Mutating an antibody against a Pelotomaculum helix-turn-helix protein

The target was a helix-turn-helix domain protein from Pelotomaculum sp. PtaB.Bin104.

Target sequence, possibly one domain of the protein: MGKKLTVSMARKEFFNNLVSEWSLYEAIKRKRLPAVHIGRRVLLDEDSLRIWWERQQEDSVKQTESIGYGKIRRIQ

Starting antibody Fv, numbered sequentially along each chain: VH: QVQLQQSGADLVRPGASVKLSCTASGFSIKNFDMHWVKQRPEQGLEWIGRIYLKKGELKYAPKFQDKATLTADTSSNTAYLQLSSLTSEDTAVYYCGRGLAIYSWGQGTTLTVSS VL: DIVMTQSQKLMSTSVGDRVSITCKASQIIDFFLAWYQQKPGQSPKPLIYLASNRHTGVPDRFTGSGSGTDFTLTINNVQSDDLADYFCLQFFSGSNTFGAGTKLELK

Modelled complex:
Amino acid sequence: MGKKLTVSMARKEFFNNLVSEWSLYEAIKRKRLPAVHIGRRVLLDEDSLRIWWERQQEDSVKQTESIGYGKIRRIQ
Amino acid sequence: QVQLQQSGADLVRPGASVKLSCTASGFSIKNFDMHWVKQRPEQGLEWIGRIYLKKGELKYAPKFQDKATLTADTSSNTAYLQLSSLTSEDTAVYYCGRGLAIYSWGQGTTLTVSS
Amino acid sequence: DIVMTQSQKLMSTSVGDRVSITCKASQIIDFFLAWYQQKPGQSPKPLIYLASNRHTGVPDRFTGSGSGTDFTLTINNVQSDDLADYFCLQFFSGSNTFGAGTKLELK
Repeated sequence: MGKKLTVSMARKEFFNNLVSEWSLYEAIKRKRLPAVHIGRRVLLDEDSLRIWWERQQEDSVKQTESIGYGKIRRIQ
Repeated sequence: QVQLQQSGADLVRPGASVKLSCTASGFSIKNFDMHWVKQRPEQGLEWIGRIYLKKGELKYAPKFQDKATLTADTSSNTAYLQLSSLTSEDTAVYYCGRGLAIYSWGQGTTLTVSS
Repeated sequence: DIVMTQSQKLMSTSVGDRVSITCKASQIIDFFLAWYQQKPGQSPKPLIYLASNRHTGVPDRFTGSGSGTDFTLTINNVQSDDLADYFCLQFFSGSNTFGAGTKLELK
């Protein structure tokens, strides 16, 4: 279990603003990226983000259409 | 493609030490948790420990703290499991794994400790 | 240490059935749970990560559910290819524990 982040903090601090908030909210909506809802706030765990991102990178060559929120490119 | 290629089967005597290897391709071991898992014949999986070079993290299951040593060499992209003071209880297949949720696995190395 | 309990060691089933395999954690682990399938002589095959996410290539008849302490792997419309051992893994807080496994076999 890692640091807790809002969607905005995850975009800024984890993804260096290279992944949109829309993409993160879509992943949460599709239940691919687990989140805790406290009132109107959505909190993400850094370890969940790391797993999700690692899986996106490995799946992008084979499974681009099934993601449903645009292409995610490897940032590196 | 992501692959984890483990060293071949080994037959060793009790009391010896052995060092098993897991060579990665398709990714850098610096950037992923690397795990070792033990499976004795007809038994379940036992997590030994993990190494995560990016943050300098090393963690062992309590049962293996005095038995196992995990190391890694980024230049050869290889993770290692060293087992010391071998007994018949160490006879098992040993797997390496990649990722926090262990979503890539090597083929396993069979270690036999026998007189 | 977090103990993972799979209360069913062996389950007998028939092709076409629905089977539910359970895994219970000794403390809250949120959603930090994975499921694996293992056939004799093979490495474990990842099925589910983060409690409910299927790995790429895993048939949609495999469904992971639960959070907190109680988790379930459900196999709908069991096929003969699904006969295997199934293990859960917790990966909460950087240490890991496997459940003891559940063997699924034909009646």

All structures and outcomes below are predictions from computer models, and none has been checked by experiment.

Trial 1 combined heavy F32L with light N53I, T56R and F91L. Heavy Phe32 had rested against target Glu54. Light Asn53 had hydrogen-bonded to the backbone of target Arg32, light Thr56 to target Asp59, and light Phe91 had leaned on target Ile51. Predicted binding was improved, and this design replaced the starting antibody as the reference, the running best on which further mutations were made. Heavy Leu32 still met Glu54, light Ile53 lay against Arg32 without the hydrogen bond, and light Leu91 only grazed the target. Light Arg56 bonded to the Asp59 backbone and reached target Lys62 and Gln63. Its length and positive charge may suit this spot beside an aspartate, but no single mutation could be credited.

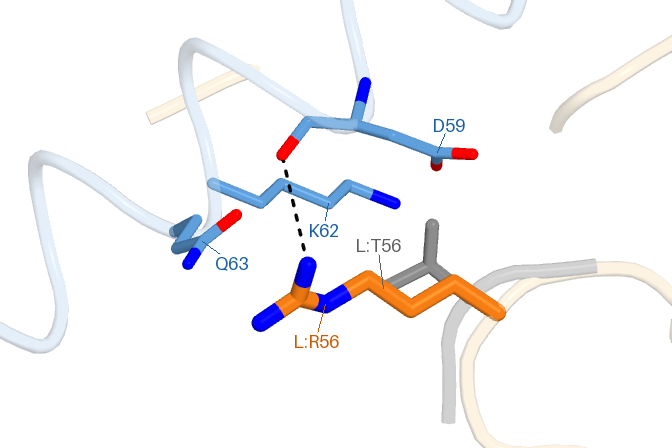
Light T56R with target Asp59, Lys62 and Gln63, showing the old side chain in gray, the new one in orange and the target's residues in blue. In every panel, a dashed line is a polar contact in that particular model; the text follows the consensus of the predictions, so the two can differ.

Trial 2 introduced heavy Y103W and light S52D, R56M and F92G. Heavy Tyr103 had lain along target Glu54 and Arg55, hydrogen-bonding to the former. Light Ser52 had a backbone hydrogen bond with target Arg32, light Arg56 sat on target Asp59, Lys62 and Gln63, and light Phe92 touched target Met1 and bonded to it backbone to backbone. Computed binding stayed about level, so the reference was kept. Heavy Trp103 retained the Glu54 bond and also covered target Ile51 and Glu58, while light Met56 stayed against Asp59 and Lys62. Light Asp52 had no lasting contact, and light Gly92 hardly reached Met1. Gains and losses may have cancelled.

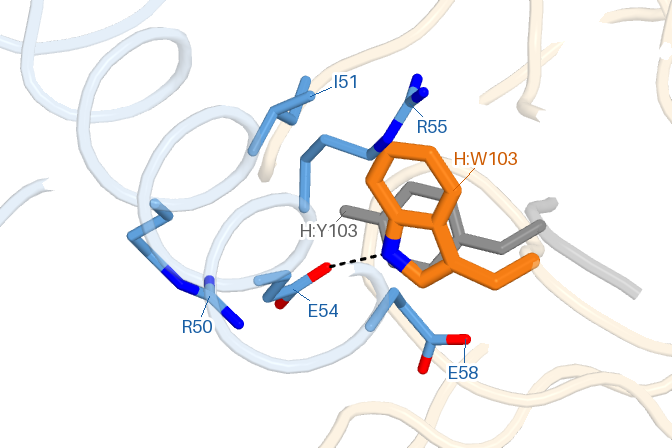
Heavy Y103W with target Arg50, Ile51, Glu54, Arg55 and Glu58.

Trial 3 made one mutation, heavy D33E, at an aspartate that formed a salt bridge with target Arg50 and sat near the like charge of target Glu54. The variant ranked lower and was dropped. Glutamate kept the salt bridge, but the antibody shifted, and heavy Tyr52 lost its hydrogen bond to target Arg50. The extra methylene probably forced the partners to rearrange, a reminder that the right charge also needs the right reach.

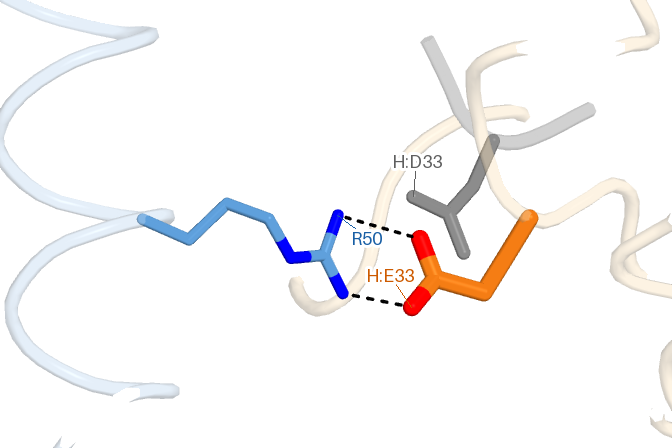
Heavy D33E with target Arg50.

In trial 4, heavy L100I was joined by light Y49K, I53T and F92P. Heavy Leu100 had nestled among target Asp47, Arg50 and Ile51. Light Tyr49 had covered target Ile51 and Arg55, light Ile53 had touched target Arg32, and light Phe92 had held target Met1. This design was a much poorer predicted binder and was discarded. No reliable arrangement of the complex emerged, so there were no new contacts to read. Lysine could have been repelled by target Arg55, and proline lacks a backbone NH to donate a hydrogen bond, but the trial could not separate such causes.

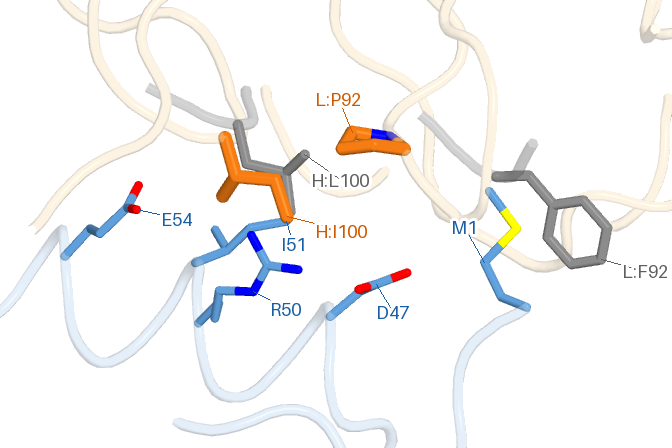
Heavy L100I and light F92P with target Met1, Asp47, Arg50, Ile51 and Glu54.

Trial 5 tested light F92Y, adding a hydroxyl to the ring that lay against target Met1. Computed binding went up, and the variant became the reference. Tyrosine preserved both the ring contact and the backbone hydrogen bond with Met1, and elsewhere heavy Lys55 gained a salt bridge with target Glu46. The hydroxyl had no evident partner, so the local contacts did not explain the gain.

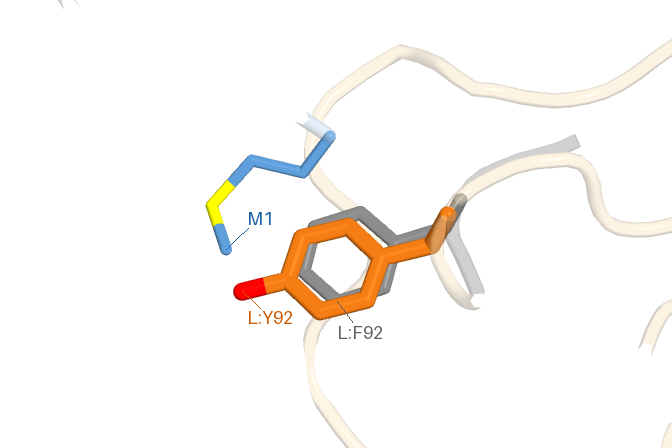
Light F92Y with target Met1.

Trial 6 applied light F31P in CDR-L1, where phenylalanine had touched target Pro34 and Ser48. The design ranked higher and took over as the reference. Proline kept the Pro34 contact and gave up Ser48, while light Leu50 now reached target Trp52. A compact residue may have let the neighboring surfaces settle together, and proline may also have stiffened the loop.

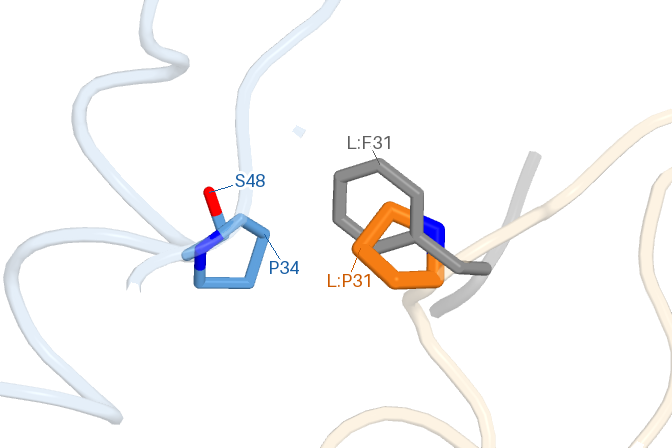
Light F31P with target Pro34 and Ser48.

Trial 7 brought together heavy Y52R, L100Q and A101V with light F32V. Heavy Tyr52 had pressed against target Arg50 and hydrogen-bonded to it. Heavy Leu100, heavy Ala101 and light Phe32 had all touched target Ile51, with the phenylalanine also spanning target Met1, Asp45, Asp47 and Ser48. Predicted binding was sharply reduced, and the reference stood. The complex could not be modelled with confidence. Plausibly the new arginine repelled target Arg50, or the changes in size and polarity spoiled the hydrophobic fit around Ile51, but none was tested alone.

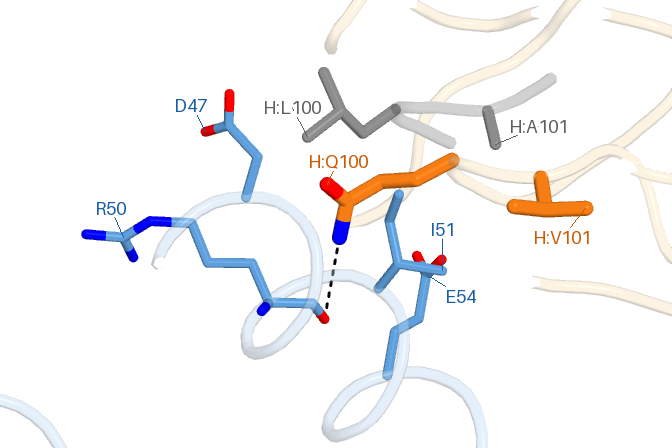
Heavy L100Q and A101V with target Asp47, Arg50, Ile51 and Glu54.

Trial 8 was heavy S28T, at a CDR-H1 serine with no lasting contact with the target. Predicted binding was essentially unchanged, and the mutation was not kept. Threonine made no contact either, so its added methyl presumably had nothing to act on.

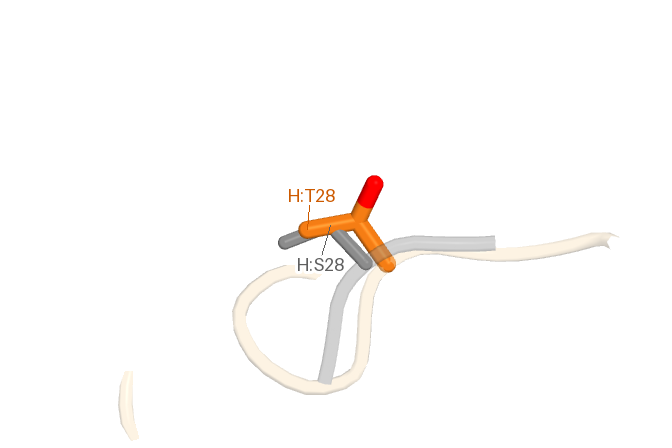
Heavy S28T, with no target residue near enough to be drawn.

Trial 9 tried heavy Y52D, exchanging the tyrosine that lay against target Arg50 and hydrogen-bonded to it for an acidic residue. Computed binding went down steeply, and tyrosine was retained. Despite its complementary charge, the aspartate made no stable contact, and the salt bridge between heavy Asp33 and target Arg50 disappeared too. Aspartate was probably too short, and the tyrosine ring may have been holding the arginine in place for its other partner.

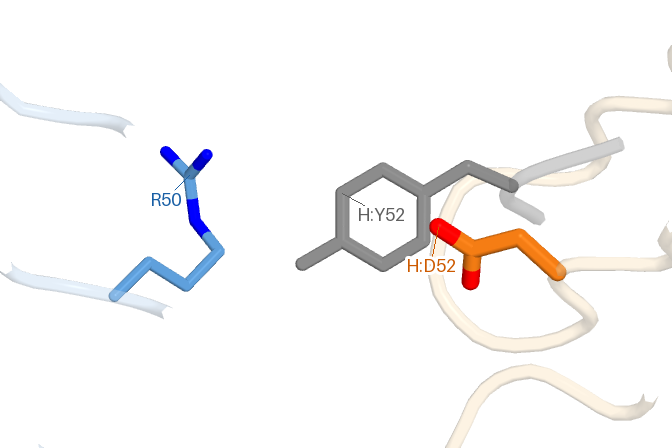
Heavy Y52D with target Arg50.

Trial 10 made the mutation light R56K, at an arginine that in the current reference touched only target Asp59. The two designs ranked about equally, so arginine stayed. Lysine also lay against Asp59 and hydrogen-bonded to its backbone. Either long, basic side chain seemed to serve here.

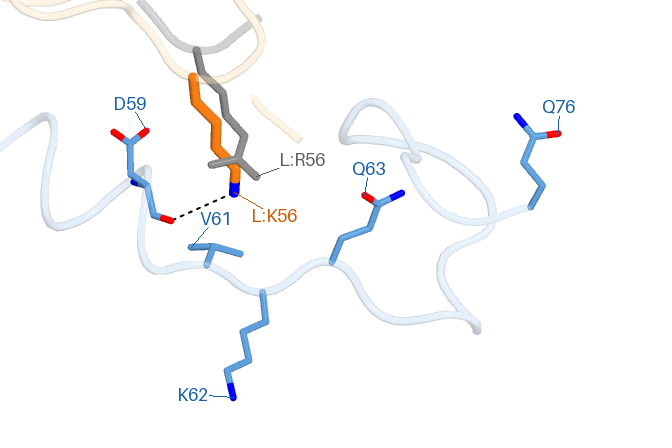
Light R56K with target Asp59, Val61, Lys62, Gln63 and Gln76.

In trial 11, light G94S gave a side chain to a CDR-L3 glycine that had no persistent target contact. Computed binding hardly moved, and the reference remained. Serine did not engage the target either, and the loop apparently had room for it.

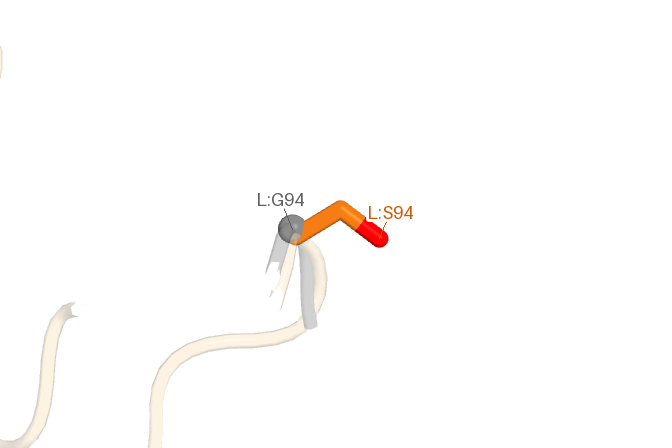
Light G94S, with no target residue near enough to be drawn.

Trial 12 examined heavy Y103V. In the reference, this CDR-H3 tyrosine stretched across target Ile51, Glu54 and Arg55 and hydrogen-bonded to Glu54. The variant ranked far lower and was set aside. Valine merely brushed target Glu58, the antibody shifted, and light Pro31 and Leu50 lost their contacts with target Pro34 and Trp52, respectively. Since tryptophan had been accommodated among the mutations of trial 2, the position probably needed a large ring able to donate a hydrogen bond.

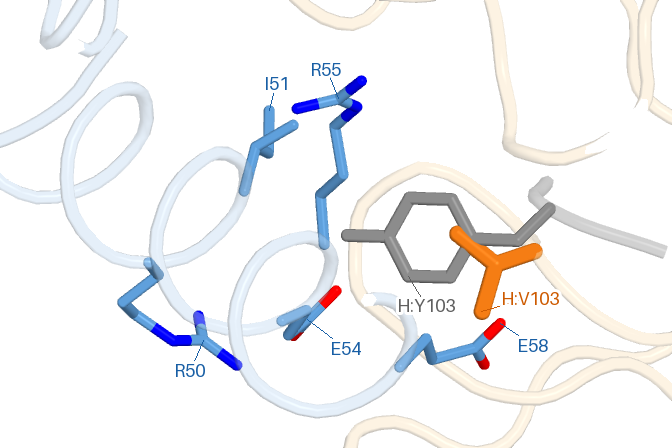
Heavy Y103V with target Arg50, Ile51, Glu54, Arg55 and Glu58.

Trial 13 turned to light Y49W, at a framework tyrosine that covered target Ile51 and Arg55. The result was a far poorer predicted binder, and it was not carried forward. No dependable model of the complex was obtained, so the reason remained uncertain. The larger indole may not have fitted where a single ring had. The other design altered here, with lysine in trial 4, had also fared badly.

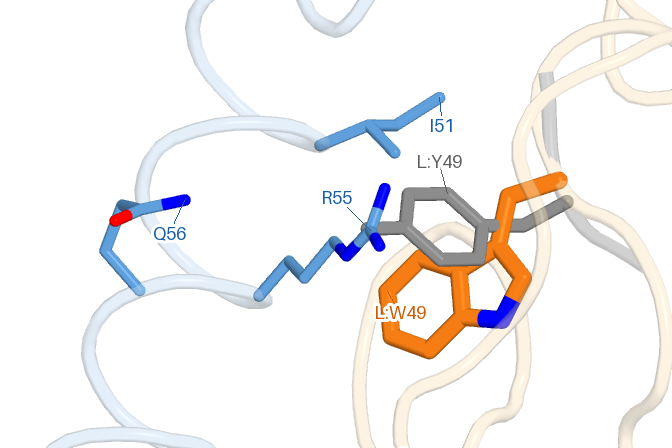
Light Y49W with target Ile51, Arg55 and Gln56.

Trial 14 combined light P31F, L50D, Y92F and S93D. Light Pro31 had touched target Pro34, and light Leu50 had sat among target Pro34, Ser48, Ile51 and Trp52. Light Tyr92 had held target Met1, which light Ser93 only skimmed. Predicted binding was greatly reduced, leaving the reference in place. The restored phenylalanines made their former contacts, but light Asp50 scarcely met Pro34 and Ile51, light Asp93 had no lasting contact, and the antibody shifted. A charge facing that largely hydrophobic patch was probably costly, although the design also undid two earlier gains, so the loss could not be assigned to L50D alone.

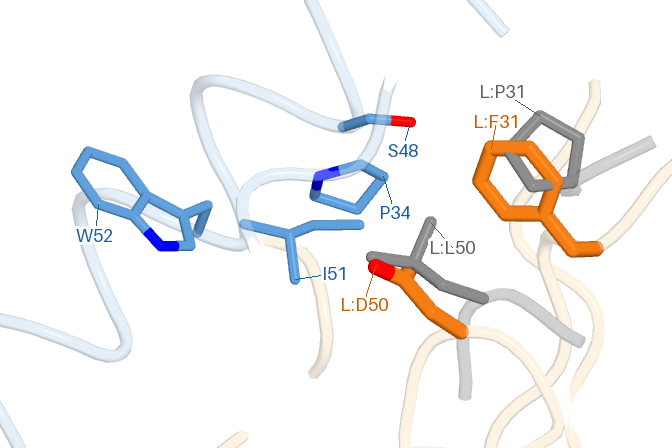
Light L50D and P31F with target Pro34, Ser48, Ile51 and Trp52.

Trial 15 tested heavy L100I by itself, replacing the leucine set among target Asp47, Arg50 and Ile51 with its isomer. Computed binding went down markedly, and leucine was kept. The modelling produced no trustworthy complex. Isoleucine branches closer to the backbone, which may have upset the fit or the shape of CDR-H3. This mutation could have been enough to cause the loss in trial 4, and together with the glutamine in trial 7 it suggested a need for leucine's particular hydrophobic shape.

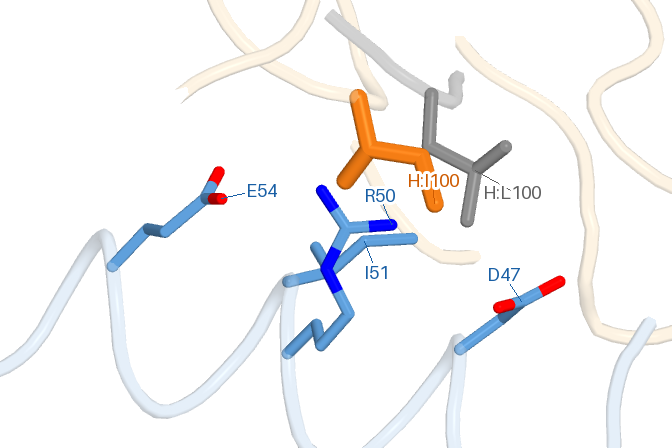
Heavy L100I with target Asp47, Arg50, Ile51 and Glu54.

The best design overall came from trial 6 and carried heavy F32L with light F31P, N53I, T56R, F91L and F92Y. It ranked far higher than the starting antibody, although its predicted interface was only moderately confident.

Final sequence: VH: QVQLQQSGADLVRPGASVKLSCTASGFSIKNLDMHWVKQRPEQGLEWIGRIYLKKGELKYAPKFQDKATLTADTSSNTAYLQLSSLTSEDTAVYYCGRGLAIYSWGQGTTLTVSS VL: DIVMTQSQKLMSTSVGDRVSITCKASQIIDPFLAWYQQKPGQSPKPLIYLASIRHRGVPDRFTGSGSGTDFTLTINNVQSDDLADYFCLQLYSGSNTFGAGTKLELK

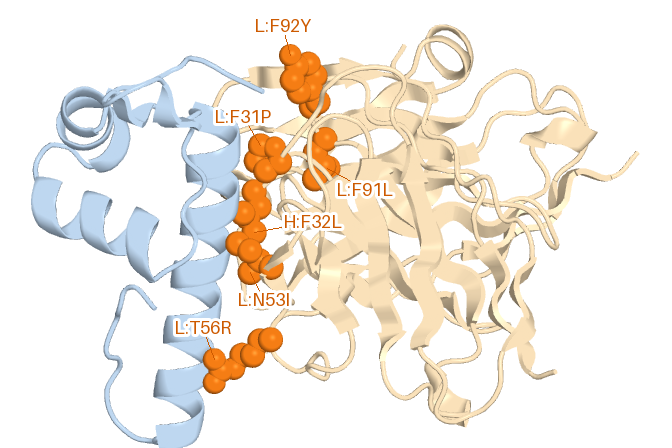
The whole final complex, with the target in pale blue, the antibody in pale orange and the side chains that differ from the start as orange spheres.

The predictions favored a close hydrophobic fit around target Ile51, supplied by heavy Leu100, Ala101 and Tyr103 and light Phe32, Tyr49 and Leu50. Heavy 100 was best left as leucine and light 49 as tyrosine, while heavy 103 appeared to need a large, hydrogen-bonding ring. Target Arg50 was best served by the short acidic heavy Asp33 together with heavy Tyr52, and target Glu58 paired with heavy Arg98. Around this core, the models preferred proline at light 31 beside target Pro34 and tyrosine at light 92 against target Met1, and accepted arginine or lysine at light 56 near target Asp59. They argued against changing side-chain size or branching in the core, trading a well-placed ring for a short acid, and probably putting charge at light 50. Small substitutions away from the target brought no predicted benefit.